Engineer: This site on a gp53-like domain-containing protein from Citrobacter freundii offers greasy strands bordered by loops with exposed backbone. How does a helical minibinder cover the grease without stranding polar groups?

The target sequence is GNDIASLTPGNNFFKGKLTAETSLQVGSTCILATDGNLTGSKWGGWLDAFMKDGMSTDGNGLWWDAFSSQLQFRVGDWNIPDAAGGAGTSVTFPKAFKNGCLMVIPVPGNGGAAQQIGSQSYSSSGAVLQKGASDNSPRSGKYLAIGY

The starting binder, 87 residues long, is MSSSSDDDKEFKKKLKRIFSVLQAMYSQVQKFAASKDKEERKEYKKIIKEYVELLKKMAKGNIQLMLALQVAMVWFNEMIEQAERRN

Predicted starting complex, target first:
Amino acid sequence: GNDIASLTPGNNFFKGKLTAETSLQVGSTCILATDGNLTGSKWGGWLDAFMKDGMSTDGNGLWWDAFSSQLQFRVGDWNIPDAAGGAGTSVTFPKAFKNGCLMVIPVPGNGGAAQQIGSQSYSSSGAVLQKGASDNSPRSGKYLAIGY
Amino acid sequence: MSSSSDDDKEFKKKLKRIFSVLQAMYSQVQKFAASKDKEERKEYKKIIKEYVELLKKMAKGNIQLMLALQVAMVWFNEMIEQAERRN
């Protein structure tokens, strides 16, 4: 039927399905739109725009900036062709972090999990990776860097 | 001073705190990967599990922090898996 809710200043209860032919609005700025999108000041407007932070590759690897760049990821290759123990390499992130790098996790390639590859230093734009002093083989792999 | 600035400071503090713990866990993952002794690896794996529990508690209720943890764990699990395949 055409029963409607009794609306009061307190709590209001709708027993059945509530259908809004257009949008549903809470206050002046929060809107649930007919396409399922949501506005809100907490994410600076439309939720789908907030969630569509960039992800791409360039010549140095893959980058992802999530949640309006509050959390950023970088993936790339590294290669230490020098066989000498303790040899290292510099890597440049495919895109610099906005504020800084928090952690770099190098992973050696196939068969190399036992090799300890460390990050000697890192900045917003790159890192220095180094193999162990007793590791007398060339090494390569991937890294994950996380920053903000 | 805007509330946006204060919220950003709190998030960044939480992020840095969680990543300090994550780096400590990473050290244990590296020790696990380097060890050839079955009993040592068993103990390191126990310590790693304890760090995972702590990190999950610290990130609970925050989707950005849980994402960072999950992404890092993919890399850590690859290191652990490679070490276990080594025999």

Analyst: It approaches with helices 1 and 3. Every complex here is a model, and every binding outcome a prediction drawn from it.

Engineer: The first round mutates the binder with A33M and A72M. What do those alanines touch?

Analyst: A33, in helix 1, grazes target A113 and A114; A72, in helix 3, grazes target I105, L144 and I146. The pair is predicted to bind much worse. No reliable pose emerges, and one or both methionines may lack room.

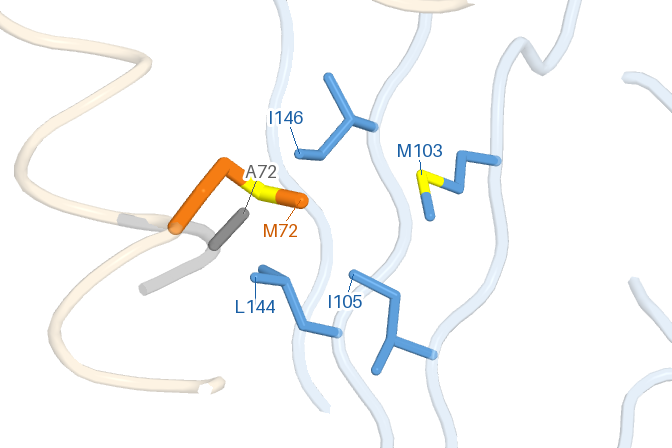
A72M beside target I105, L144 and I146, with the old side chain gray, the new one orange and target residues blue. Each close-up shows one of several predicted models, with close polar atoms joined by dashes; the description keeps to bonds found in a majority of the models.

Engineer: What about Q23Y with E78Q?

Analyst: Q23, in helix 1, packs against target M103 and hydrogen-bonds to Y122 and the L102 backbone. E78, in helix 3, brushes target V107. Predicted binding is worse. Y23 keeps only the packing, Q78 has no lasting contact, and binder I63 and F76 lose contacts too. The missing hydrogen bonds are a plausible cause.

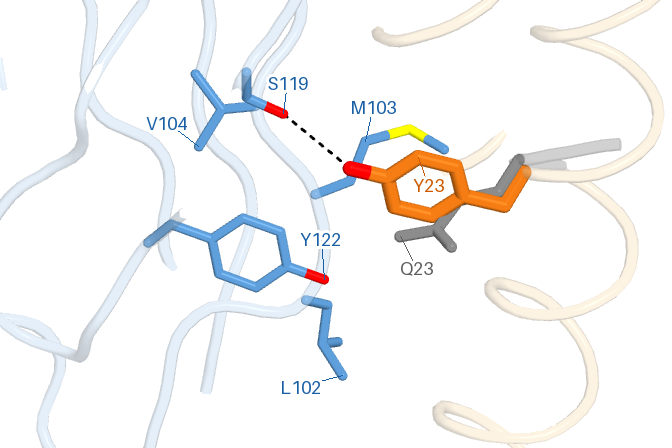
Q23Y near target L102, M103 and Y122.

Engineer: And F19W with Y26A, both in helix 1?

Analyst: F19 rests on target L102, M103 and I146, and Y26 on M103 and I105. This variant is predicted to bind far worse, with no dependable pose. Tryptophan might crowd the patch, or alanine leave a gap.

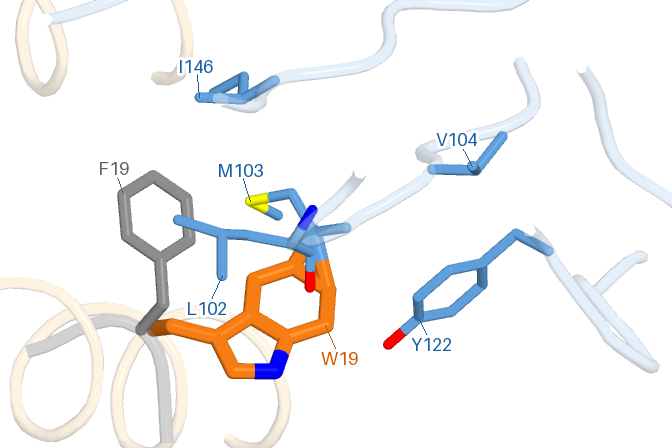
F19W by target L102, M103 and I146.

Engineer: How do F11Y and M79Q fare?

Analyst: F11, in helix 1, lies against target Q70; M79, in helix 3, against target V107. They are predicted to bind worse together. The pose is uncertain, so neither can be singled out.

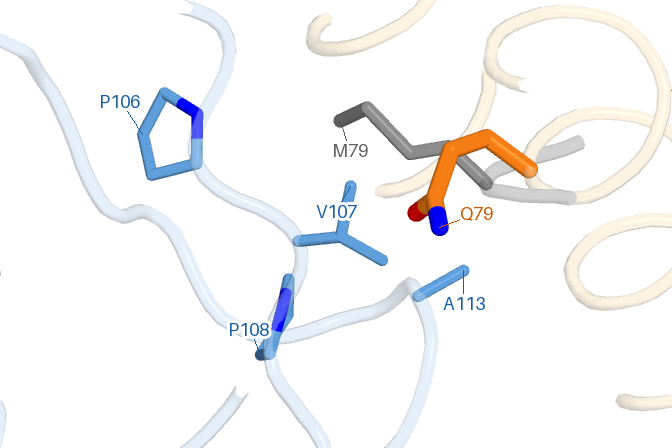
M79Q near target V107, P108 and A113.

Engineer: Suppose helix 3 takes A68M and F76Y.

Analyst: A68 touches target L71, and F76 covers target M103 and I105. The models predict much worse binding and give no trustworthy pose. Extra bulk or a buried hydroxyl could be responsible.

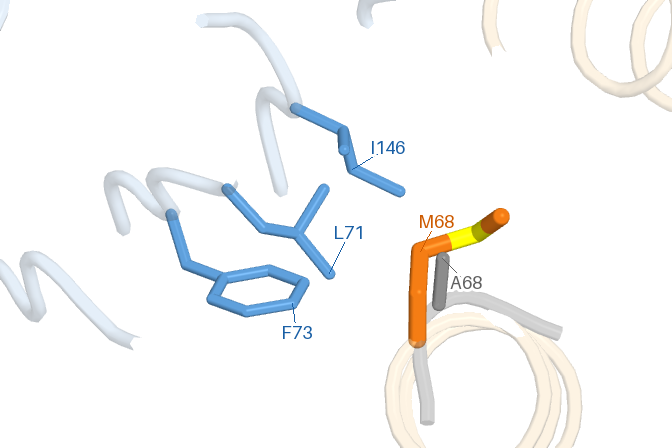
A68M facing target L71, F73 and I146.

Engineer: And A68L alone?

Analyst: It replaces the same methyl group against target L71, and is predicted to bind worse, again without a clear pose. Leucine suits greasy surroundings, so I infer that space is the problem.

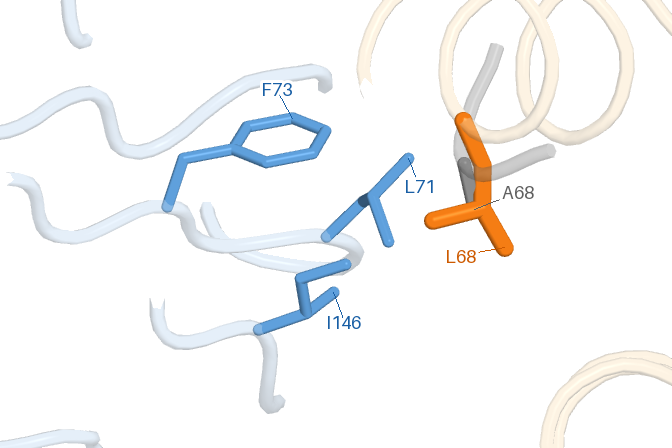
A68L facing target L71, F73 and I146.

Engineer: What happens with S3N and M79R?

Analyst: S3, in the binder's opening loop, has no regular target contact, while M79 sits on target V107. This pair is predicted to bind better and becomes the current lead. N3 stays unengaged. R79 packs along target V107 and P108 and hydrogen-bonds to the A113 and Q115 backbone. Binder Y26 gains a bond to the target's P106 backbone, while binder A34 leaves Q116. Arginine's greasy stem and hydrogen-donating tip probably suit this strand-to-loop boundary, though the mutation isn't isolated.

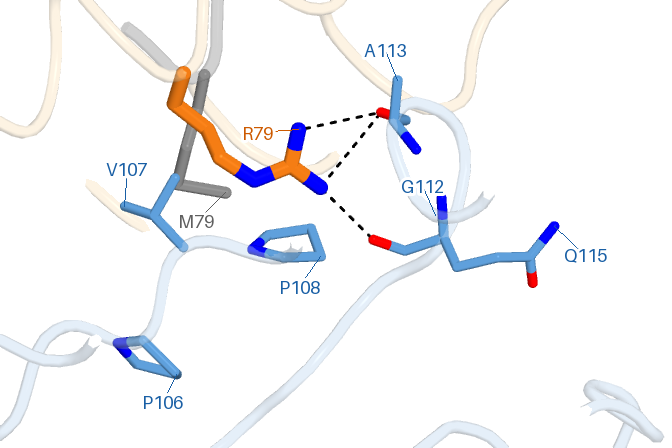
M79R among target V107, P108, A113 and Q115.

Engineer: On that lead, what do F11T and A68M do?

Analyst: F11 now only skims target Q70, and A68 still meets target L71. Binding is predicted to be far worse, with no settled pose. Crowding at 68 would fit, but threonine, a poor helix former, may contribute.

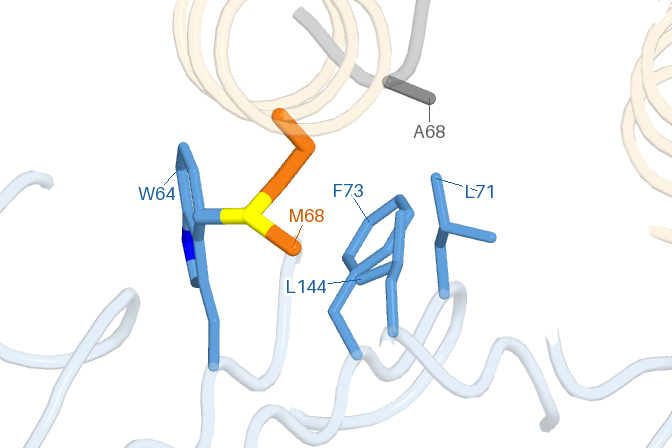
A68M near target W64, L71, F73 and L144.

Engineer: What about Y26Q by itself?

Analyst: Y26 packs on target M103 and I105 and bonds to the P106 backbone. The glutamine variant is predicted to bind better, making it the current lead. Of those contacts Q26 keeps only M103, while binder A34 regains target Q116. That doesn't readily explain the gain; perhaps a slimmer side chain lets the helix settle.

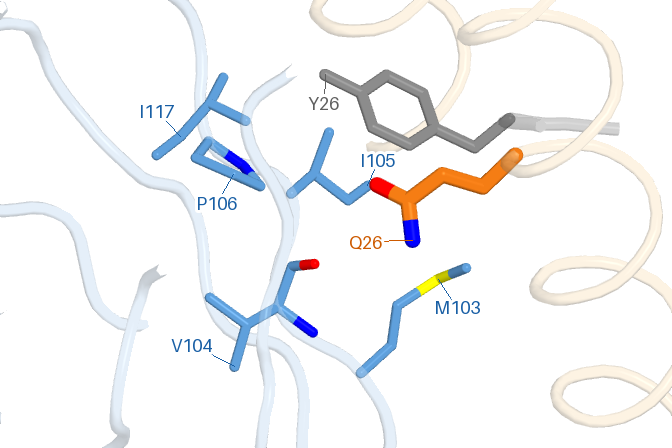
Y26Q beside target M103, V104, I105 and P106.

Engineer: Next come A34L and L67M.

Analyst: A34, in helix 1, touches target Q116. Binder L67, in helix 3, nestles among target W64, F67, L71 and F73. Predicted binding is about the same, so the lead stands. M67 keeps those partners, and L34 adds target A114 and Q115. Binder Q30 trades a bond to the target's I117 backbone for packing on Q116, so gains and losses may cancel.

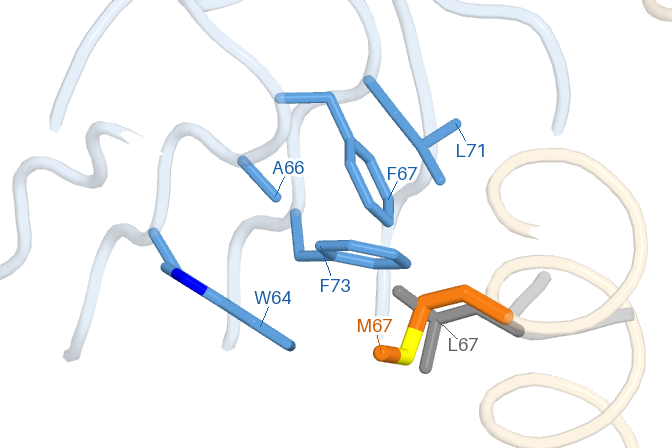
L67M among target W64, F67, L71 and F73.

Engineer: How does R79K compare?

Analyst: In the current lead, R79 packs on target V107 and P108 and bonds to the P106 and Q115 backbone. Lysine is predicted to bind much worse and yields no credible pose. Charge alone seems insufficient: arginine's broad, flat tip can bridge backbone carbonyls in a way lysine's probably cannot.

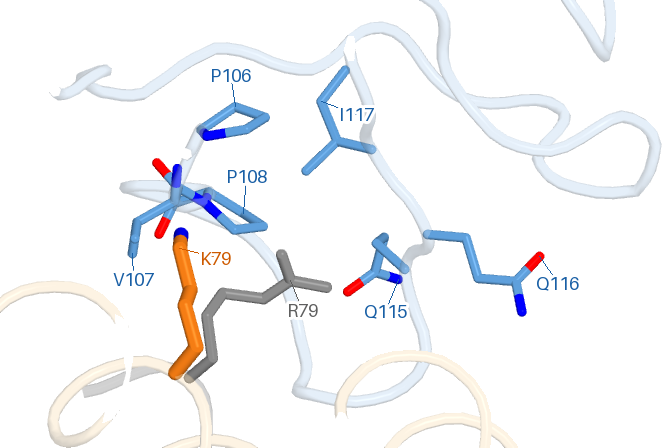
R79K laid onto the earlier design's pose, near target P106, V107, P108 and Q115.

Engineer: And A34V with Q64R?

Analyst: A34 contacts target Q116. Q64, in helix 3, packs on target F67 and hydrogen-bonds to Q70. The combination is predicted to bind better, and both carry forward in the current lead. R64 keeps the same partners, V34 adds target Q115, and binder L15 reaches target L71. Binder Q30 again swaps its I117 bond for Q116 packing. Snugger edges may help, but the credit can't be divided.

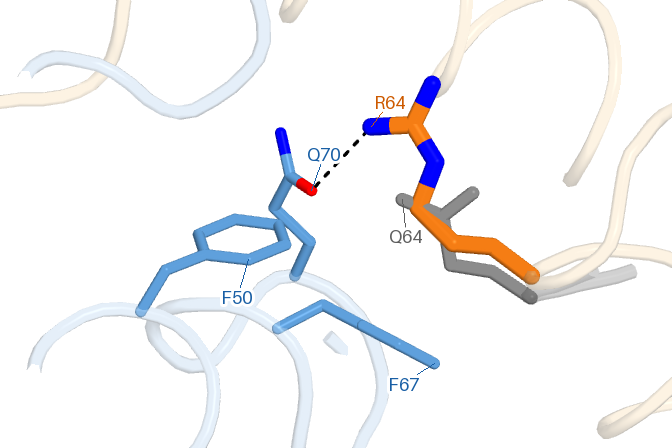
Q64R near target F50, F67 and Q70.

Engineer: What follows from F19E and A68G?

Analyst: F19 covers target L102, M103 and I146, and A68 abuts target L71. The prediction is far worse binding, with no convincing pose. Burying a carboxylate is costly and glycine loosens helices, so either could matter.

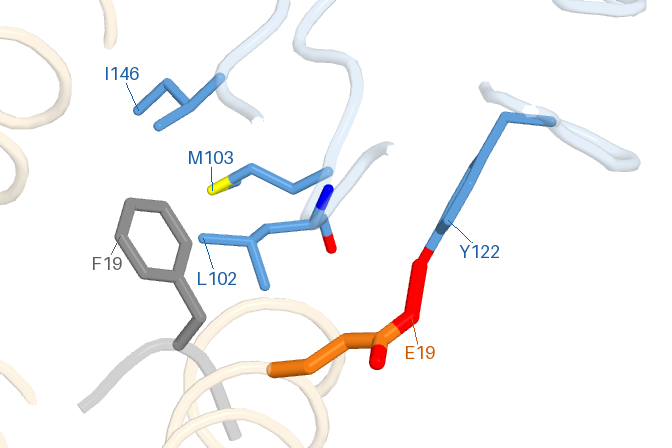
F19E by target L102, M103 and I146.

Engineer: Take A72K and Q82M, in helix 3.

Analyst: A72 lightly touches target I105, L144 and I146; Q82 bonds to the target's P108 backbone. This design is predicted to bind much worse, and its placement is unresolved. Lysine may be too large for that spot, as methionine may have been, and M82's side chain cannot donate a hydrogen bond.

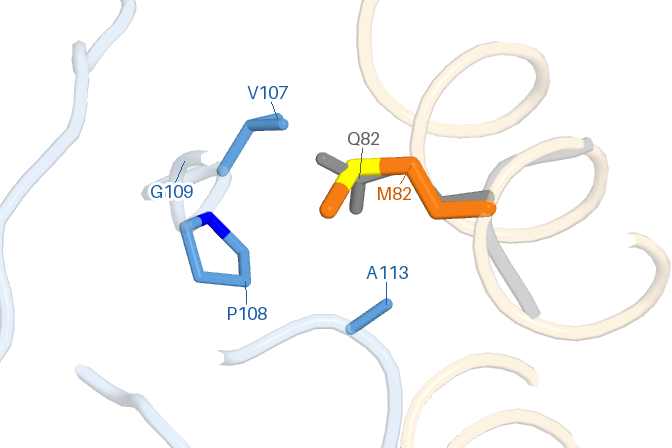
Q82M laid onto the earlier design's pose, near target V107, P108 and A113.

Engineer: Does M1H matter?

Analyst: M1, at the binder's loose tip, has no persistent target contact. Predicted binding is essentially unchanged, and the lead stays. Histidine makes no steady contact either, presumably being too remote.

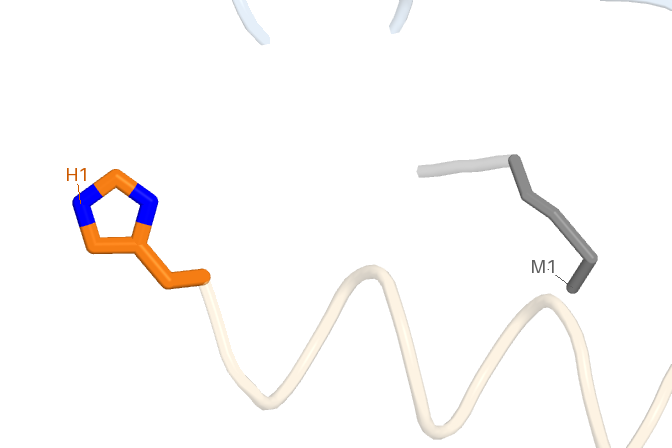
M1H with the old binder laid onto the new pose, and no target residue near enough to draw.

Engineer: What about W75F?

Analyst: Binder W75, in helix 3, lies on target V75, V107, Y143 and L144. Phenylalanine is predicted to bind about equally well and isn't adopted. It retains those partners and adds target I105 and K142, while binder R86 reaches target A114. Either ring appears to cover this patch adequately.

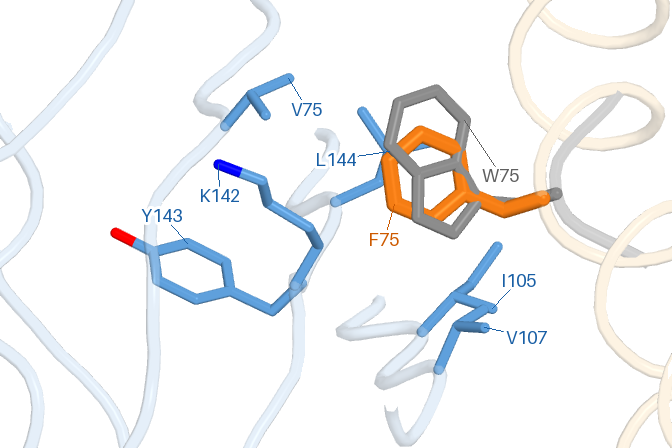
W75F against target V75, I105, V107, K142, Y143 and L144.

Engineer: And D8R with K12L, in helix 1?

Analyst: D8 hydrogen-bonds to target Q70, and K12 leans on target Y148. The models predict similar binding, leaving the lead in place. R8 packs on Q70 instead of bonding, and L12 stays on Y148. This edge seems tolerant of charge changes.

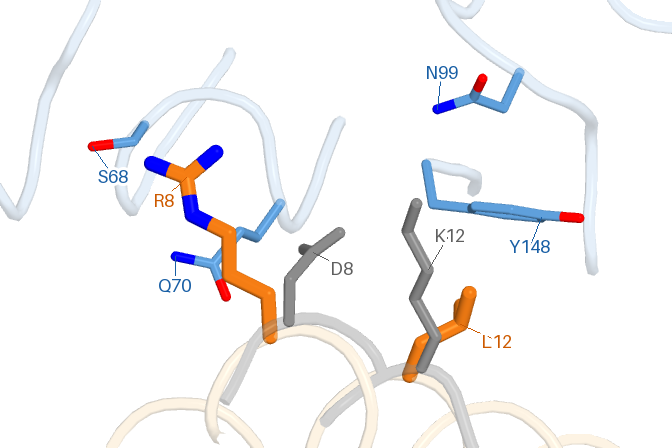
D8R and K12L near target Q70 and Y148.

Engineer: How do F19Y and A68S turn out?

Analyst: F19 sits on target L102, M103 and I146, and A68 on target L71. The variant is predicted to bind far worse, with no firm pose. Each mutation adds a hydroxyl in greasy surroundings, where it may lack room or a partner.

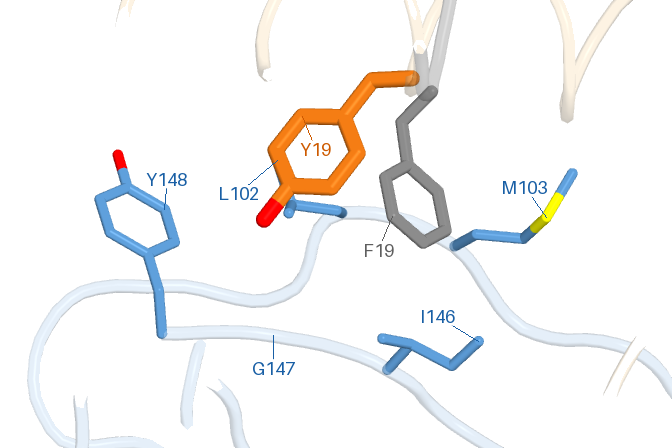
F19Y laid onto the earlier design's pose, by target L102, M103 and I146.

Engineer: Which design is best overall?

Analyst: The one carrying S3N, Y26Q, A34V, Q64R and M79R. It is predicted to bind far better than the start, with a confidently modeled interface.

Its sequence is MSNSSDDDKEFKKKLKRIFSVLQAMQSQVQKFAVSKDKEERKEYKKIIKEYVELLKKMAKGNIRLMLALQVAMVWFNERIEQAERRN

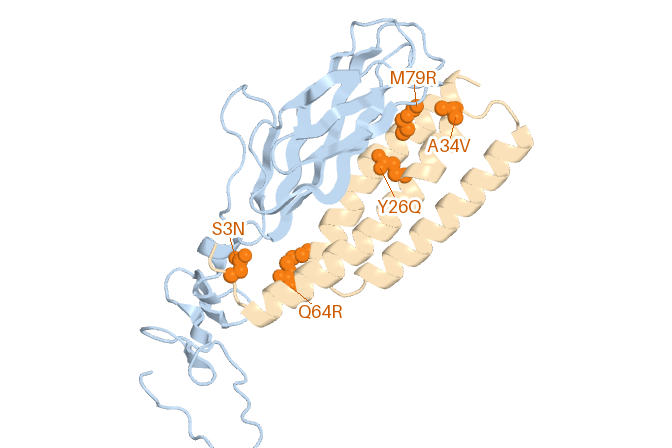
The whole final complex, with the target pale blue, the binder pale orange and side chains that differ from the start as orange spheres.

Engineer: So what does this target want from a binder?

Analyst: The predictions favor a closely fitted hydrophobic center. Binder F19 and F76 flank target M103, binder L67 and V71 meet target F73, and an aromatic ring at binder 75 covers target V107 and L144. Methionine appears acceptable at binder 67.

Around that center, they favor hydrogen-bonding side chains. Binder Q23 engages target Y122 and the L102 backbone, and Q26 reaches the V104 backbone in the final model. Binder R79 and Q82 bond to backbone between target P108 and Q115. The modeled edges accommodate binder V34 by target Q116 and binder R64 on target F67.

They argue against lysine at binder 79 and extra bulk at 68. Keeping alanine at 68 and 72, phenylalanine at 19 and glutamine at 23 also looks prudent, although most of that evidence comes from paired mutations.